User: Which surface does this minibinder cover? Its target is an Acinetobacter protein containing a bacterial transcription activator effector binding domain.

Target: MMTLTQAHTALLERVSQFTGIDQSRILYPQSKQPFTVPASGLWCSVDILASQSLISGIADSPQTRRTSIIQITCYARPNTGLNALNSLVDAWLSHLEYYQIEQLECLNGEVVQDENTDFVMRYIRVPYRIN

Starting binder: HRLRRRARRAFRRYRRRLRERRASPTSIRMQRELFEIAMESGDEDSIQSLYNHVWLIVQGILGEDDPDGRALLDVLEEML

Predicted structure:
Amino acid sequence: MMTLTQAHTALLERVSQFTGIDQSRILYPQSKQPFTVPASGLWCSVDILASQSLISGIADSPQTRRTSIIQITCYARPNTGLNALNSLVDAWLSHLEYYQIEQLECLNGEVVQDENTDFVMRYIRVPYRIN
Amino acid sequence: HRLRRRARRAFRRYRRRLRERRASPTSIRMQRELFEIAMESGDEDSIQSLYNHVWLIVQGILGEDDPDGRALLDVLEEML
């Protein structure tokens, strides 16, 4: 049976196989090397979100939910144009949704849009489970 | 234990600073999600992930010299 640690390793290995953006533009969660935000172009960060309990957005649910999500955050500066950002998001979804290896299974992802005065962001949230 | 308490104080100041810079509620929620996971687990990978994400925000939004951003990074470094 695959452990949580093995699942995290497998997910990060899958991320390392992504070719939709230069790997030097991806901040990995375990990286101890300094990351410099690129002066131009898109970049990404990767987070693995594993929580034992989380209150769902449905207030009347009596059950707590566990969160097991790999999250890719894609960043663009306001003057970059959204076509490249949206294409990158589509490429990430294609790479991660329904990926399976051993007992690890990635599910249907969701995209959350965000922006501030400095960046346009897309949070790609792909749930996973170990069967 | 003492580090987690310090981290929570530092995170509250950092969050206040983000709101002063008009960070969206979505961005703040995502940051809080990462923070709570890191504090719950305490493992090196979760703390490193939070550190790296906070580093991006400090570098890109708050500025490298922001005292609240730096204080949070310092506590997270001690937890690593």

Advisor: The binder's second and third helices lie across the target's strands and nearby loops. Helix 2 covers target L49, V112, D114 and Y123, while helix 3 meets target D47 and the stretch from L27 to V37. All structures and binding effects here are computed, and only experiments could confirm them.

User: Is binding up, down or flat after S27->V + D45->F? In helix 2, the S27 backbone hydrogen-bonds to target D114; in helix 3, D45 grazes target P29 and Q30.

Advisor: Flat, by prediction, so the start remains the current lead. V27 meets target M121, and F45 lies against target L12, P29, Q30 and I48. The substitutions could both be neutral or could offset each other.

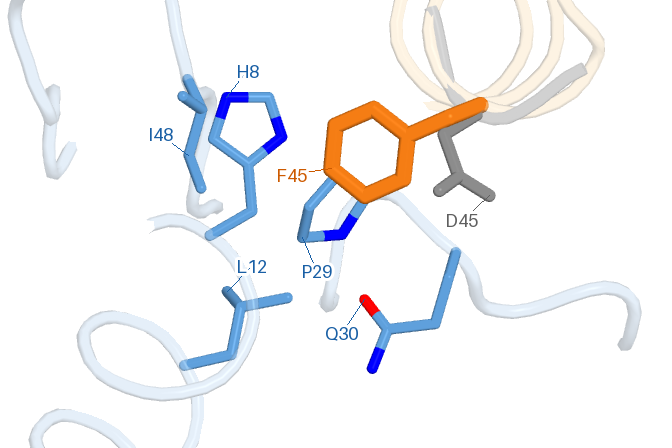
D45->F near target H8, L12, P29 and I48, with the old side chain gray, the new one orange and target residues blue. The close-ups each come from a single predicted structure, whose polar contacts are dashed; only those that persist from model to model count as bonds in the text.

User: Is S49->T + Q59->P worse than the current lead? Both sit in helix 3, where S49 hydrogen-bonds to target P29 and D47, and Q59 to the target V37 backbone.

Advisor: Yes, it is predicted to be worse. The mutant cannot be placed reliably, so its contacts are unknown. Proline may disrupt the helix, but neither substitution is tested alone.

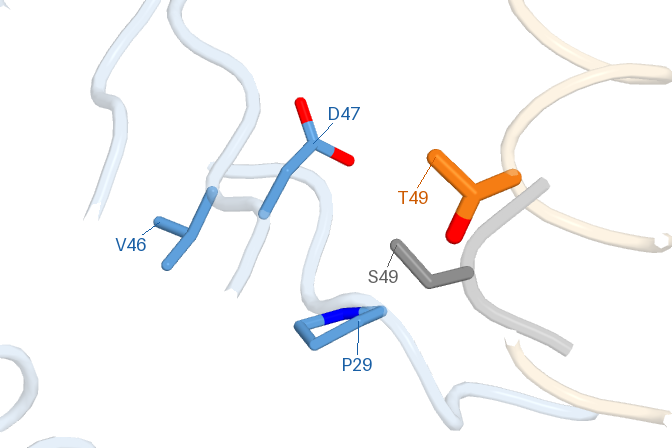
S49->T beside target P29, V46 and D47.

User: Is N52->L + L56->A, also in helix 3, an upgrade or a downgrade? N52 hydrogen-bonds to the target backbone at Y28, P29 and S31, and L56 rests on target L27, F35 and Y75.

Advisor: A large predicted downgrade, with no dependable bound arrangement. Leucine cannot make asparagine's side-chain hydrogen bonds and alanine covers less nonpolar surface, so either loss could matter.

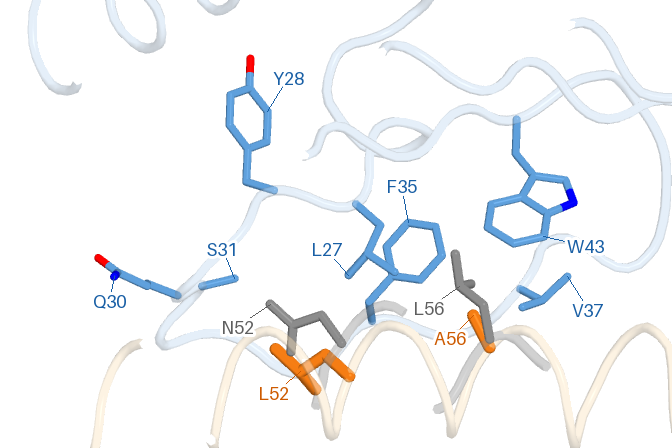
N52->L + L56->A among target L27, Y28, S31 and F35.

User: Suppose D45->I replaces the aspartate skimming target P29 and Q30. Would the binder be poorer?

Advisor: No, it is predicted to be far better, and becomes the current lead. I45 nestles against target H8, P29 and I48, a largely nonpolar patch that probably suits hydrocarbon better than a charge. Elsewhere, binder S24 and S27 gain hydrogen bonds to target N116, and S27 another to target D114.

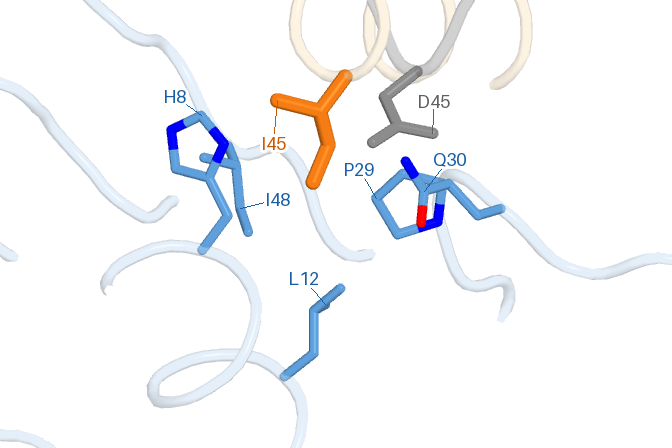
D45->I beside target H8, P29 and I48.

User: Up, down or flat after I45->T, replacing the isoleucine on that patch?

Advisor: Predicted binding goes down. T45 touches target I48 and hydrogen-bonds to target Q30, but leaves target H8 and P29. Threonine keeps the branched shape, yet seems too small and polar.

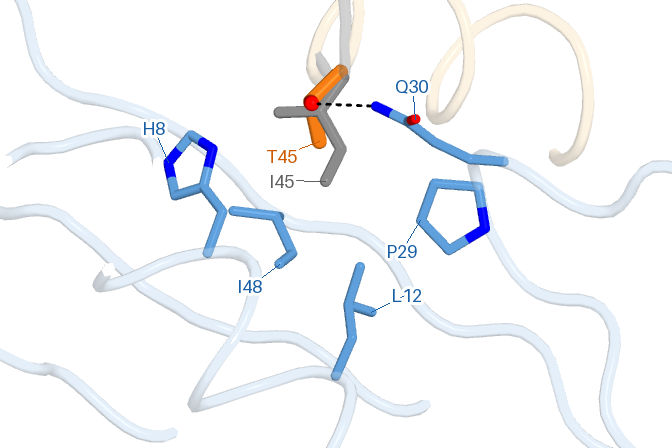
I45->T near target H8, P29, Q30 and I48.

User: Is M30->Q worse than the current lead? This helix 2 methionine lies against target V112, Y123 and R125.

Advisor: No, it is modelled as equivalent, and is not kept. Glutamine retains only the contact with target Y123, suggesting the others contribute little.

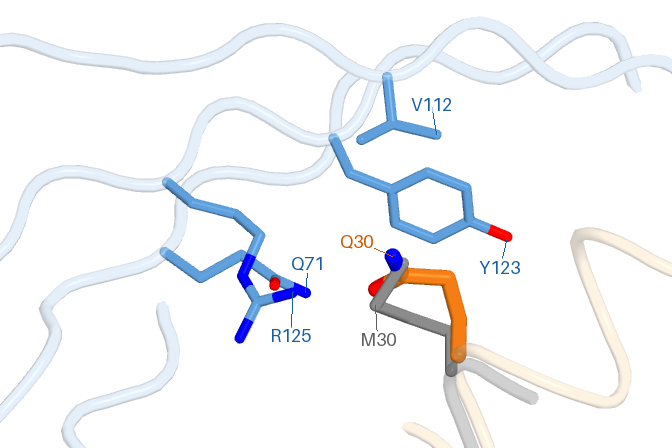
M30->Q facing target V112, Y123 and R125.

User: Is L56->V an upgrade or a downgrade? The leucine now touches target L27 and Y75.

Advisor: A predicted downgrade. Valine trades both for target W43, and binder S24 and S27 lose their added hydrogen bonds. Its shorter reach and weaker preference for helices may both count.

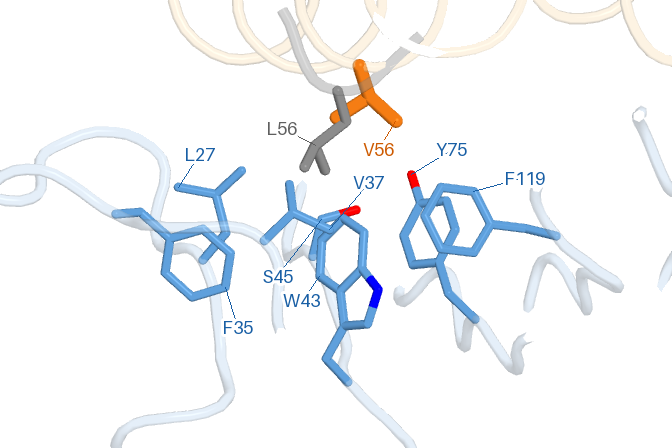
L56->V among target L27, W43 and Y75.

User: Suppose I45->W + S46->M is present. I45 covers target H8, P29 and I48, and neighboring S46 hydrogen-bonds to the target I48 backbone. Would binding be poorer?

Advisor: Yes, poorer in the prediction. W45 also reaches target L12 and Q30, but M46 loses the hydrogen bond and merely brushes the target. That loss or tryptophan's bulk could outweigh the wider coverage.

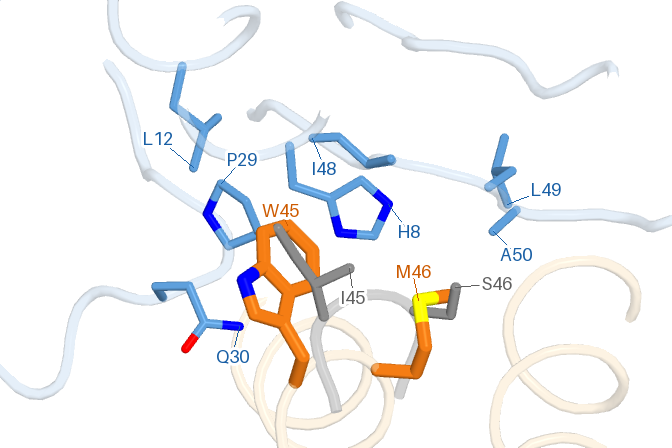
I45->W + S46->M near target H8, L12, P29 and I48.

User: Up, down or flat after I45->E, on the same patch?

Advisor: Down, as computed. E45 hydrogen-bonds to target H8 and touches target P29 and Q30, but leaves target I48. The bond probably does not repay the cost of drawing a charge out of water.

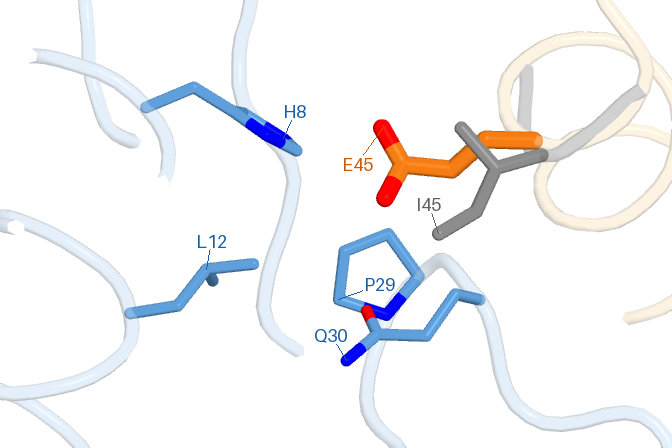
I45->E near target H8, P29 and Q30, with the old binder overlaid on the new pose.

User: Is S24->R worse than the current lead? This serine, in the loop before helix 2, hydrogen-bonds to target D114 and, through its backbone, to target N116.

Advisor: Yes, predicted binding is far worse. Arginine forms a salt bridge with target E115 in place of both bonds. A long, flexible side chain seems a poor replacement for serine's close fit.

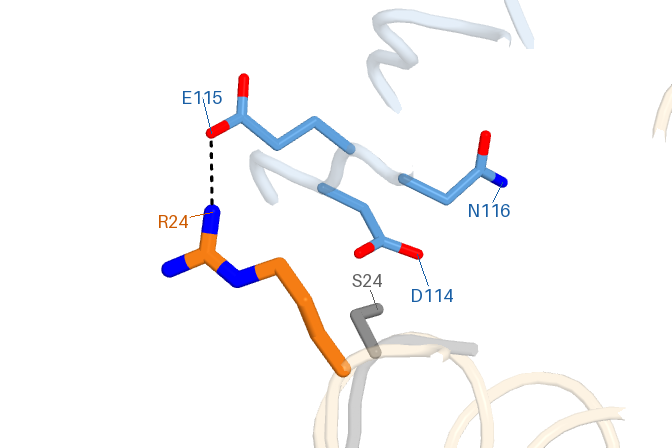
S24->R beside target D114, E115 and N116.

User: Is H53->R an upgrade or a downgrade? This helix 3 histidine hydrogen-bonds to target D47 and leans on target T73.

Advisor: A large predicted downgrade. Arginine makes a salt bridge with target D47 and hydrogen bonds to target S45, T73 and Y75, which alone would not explain it. Fitting its length may shift the binder, since S24 and S27 lose their bonds to target N116.

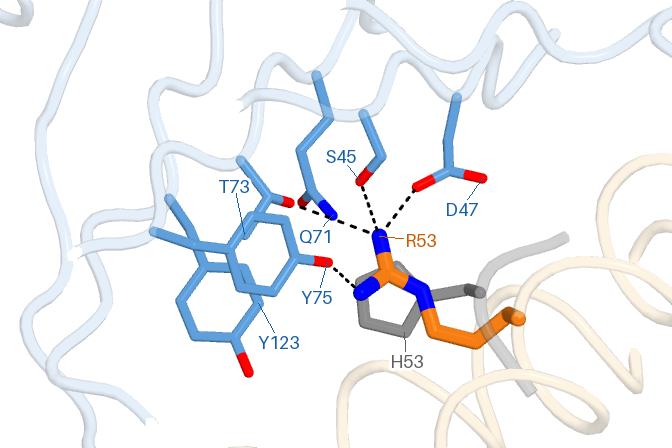
H53->R among target S45, D47, T73 and Y75.

User: Suppose H53->Q replaces that histidine on target D47 and T73. Would the binder be poorer?

Advisor: No, it is expected to be better, and Q53 joins I45 in the current lead. Glutamine hydrogen-bonds to target S45, D47, T73 and Y75. Its neutral amide both donates and accepts hydrogen bonds, and probably fits this polar cluster more easily than arginine.

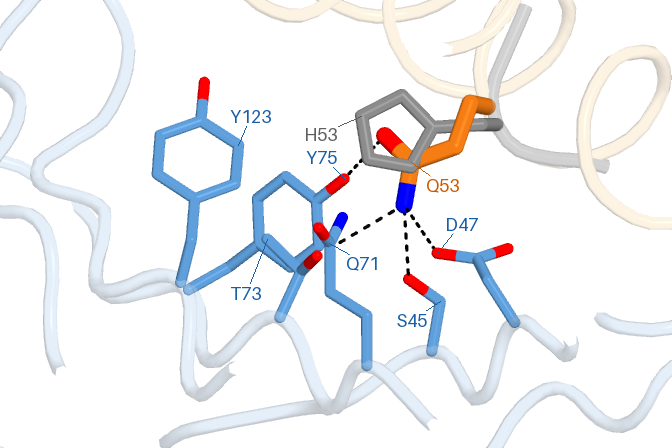
H53->Q among target S45, D47, T73 and Y75.

User: Up, down or flat after Y51->R? This helix 3 tyrosine has no lasting contact with the target.

Advisor: Flat in the prediction, so the current lead stands. R51 hydrogen-bonds to the target P29 backbone, but binder W55 loses touch with target V37, perhaps offsetting the gain.

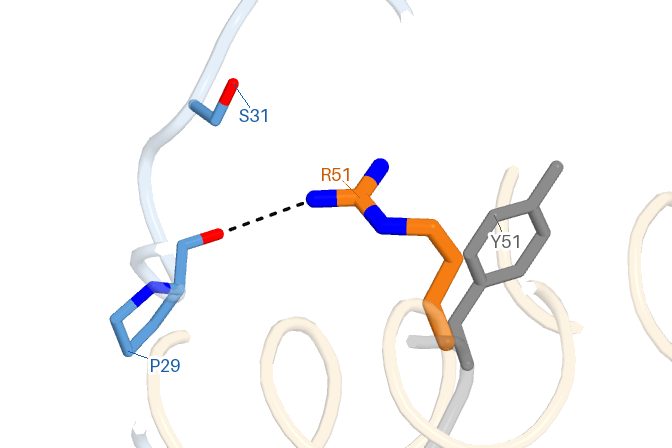
Y51->R near target P29 and S31.

User: Is I45->D worse than the current lead? The isoleucine now contacts target H8, P29, Q30 and I48.

Advisor: Yes, far worse by prediction. Aspartate finds no stable partner, and binder S46 and S49 lose hydrogen bonds to the target backbone. Isoleucine apparently helps seat this whole end of helix 3.

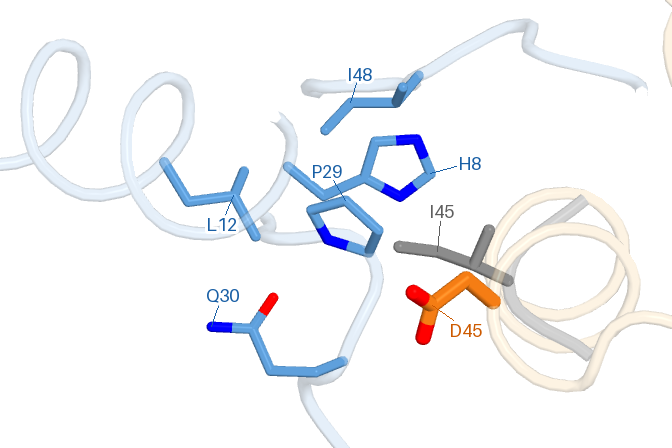
I45->D beside target H8, P29, Q30 and I48.

User: Is A23->S an upgrade or a downgrade? This loop alanine only brushes target N116.

Advisor: A large computed downgrade. S23 makes no persistent contact, while binder S24 and S27 lose hydrogen bonds around target D114 and N116. Serine may alter the loop's preferred shape, though its own contacts do not explain so large a drop.

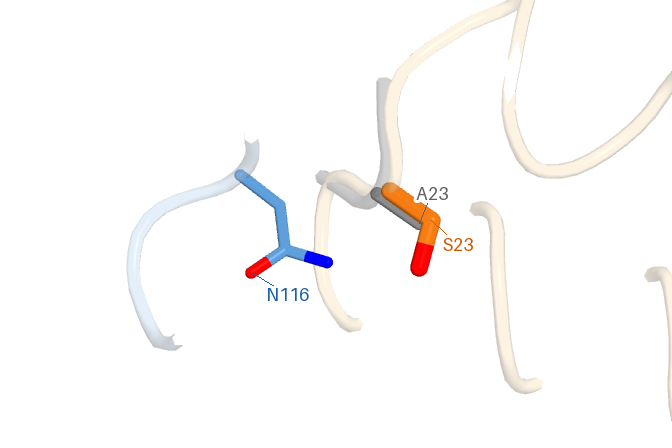
A23->S near target N116.

User: Suppose S46->T + Y51->R is present. S46 hydrogen-bonds to the target backbone at I48 and A50, while Y51 has no regular partner. Would binding be poorer?

Advisor: No, predicted binding is better, and both enter the current lead. T46 keeps serine's bonds, and binder R51 and N52 bond to the target P29 backbone. Since Y51->R alone is flat, the gain likely comes from threonine or the pairing. Threonine's branch may steady its hydroxyl.

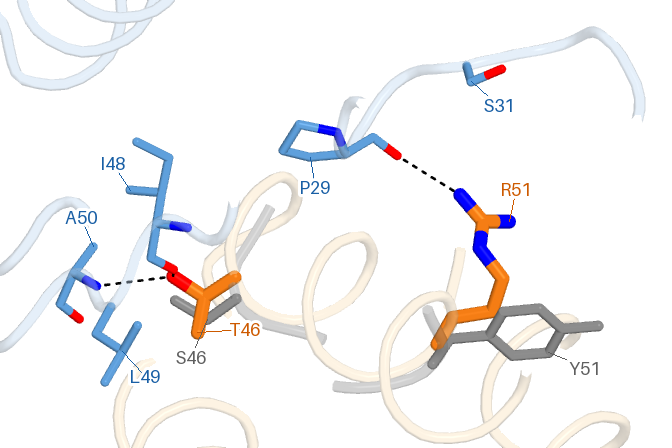
S46->T + Y51->R near target P29, I48 and A50.

User: Up, down or flat after E33->R + L56->F? E33, in helix 2, forms a salt bridge with target R125, and L56 sits on target L27 and Y75.

Advisor: Down, as modelled. R33 puts a positive charge near target R125, while F56 spreads onto target F35, V37, W43 and S45 as well. Repulsion is a plausible cause, but crowding by the ring cannot be excluded.

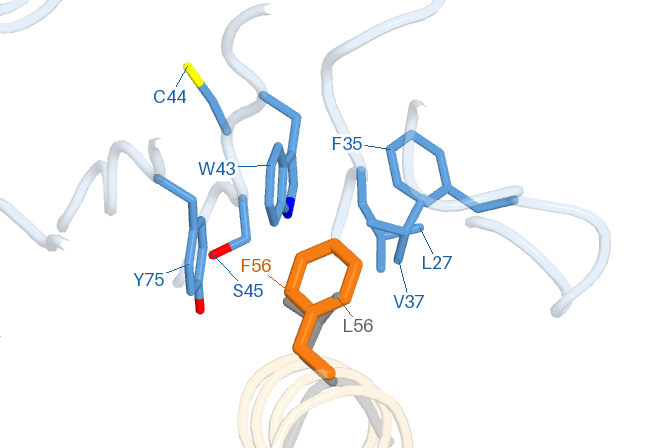
L56->F among target L27, F35, W43 and Y75.

User: Is L56->N, replacing that leucine on target L27 and Y75, worse than the current lead?

Advisor: Yes, it is expected to bind worse. Asparagine keeps target Y75 and hydrogen-bonds to target W43, but loses target L27. This aromatic, oily pocket probably prefers a nonpolar occupant.

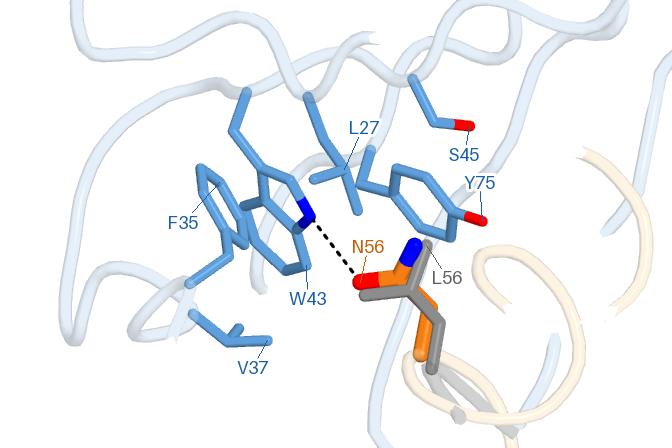
L56->N among target L27, W43 and Y75.

User: Is R51->Q an upgrade or a downgrade? The arginine hydrogen-bonds to the target P29 backbone.

Advisor: Neither; the prediction is a sideways move, so R51 stays. Glutamine holds no contact, again suggesting that arginine's bond adds little.

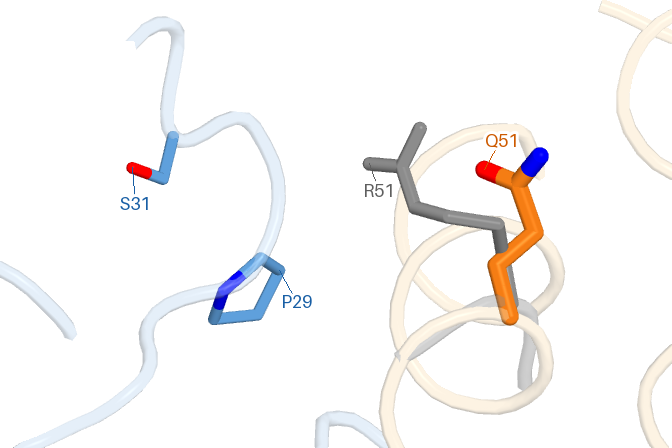
R51->Q near target P29 and S31.

User: Which design ranks best overall?

Advisor: The mutant with D45->I + S46->T + Y51->R + H53->Q. It is predicted to bind far better than the start, with a confidently modelled interface.

Its sequence: HRLRRRARRAFRRYRRRLRERRASPTSIRMQRELFEIAMESGDEITIQSLRNQVWLIVQGILGEDDPDGRALLDVLEEML

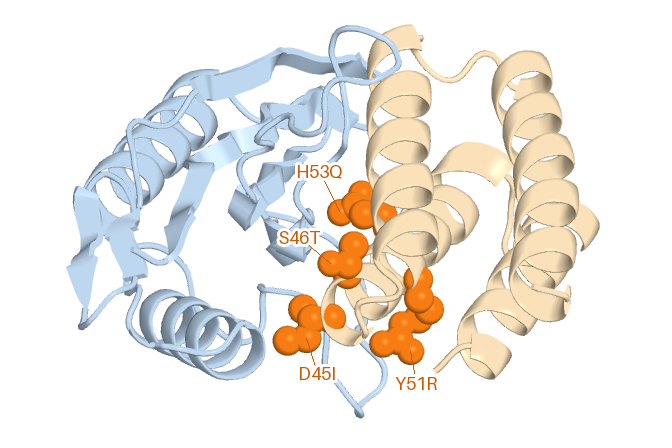
The whole complex, with the target pale blue, the binder pale orange and side chains differing from the start as orange spheres.

User: What does this target want from a binder?

Advisor: On helix 3, the predictions favor medium-sized nonpolar side chains in two places: isoleucine at 45 against target H8, P29 and I48, and leucine at 56 against target L27 and Y75. Between them, they favor glutamine at 53 for the polar cluster around target D47, and probably threonine at 46 for the target backbone. Before helix 2, they favor keeping A23 and S24 beside target D114 and N116.

Binder E33, S49, N52 and Q59 seem worth retaining, though the evidence comes only from paired substitutions. Positions 30 and 51 tolerate the alternatives tried.

The predictions disfavor acidic or small polar residues at 45, shorter or polar ones at 56, serine at 23, and arginine at 24 or 53, where even a new salt bridge comes with much weaker expected binding.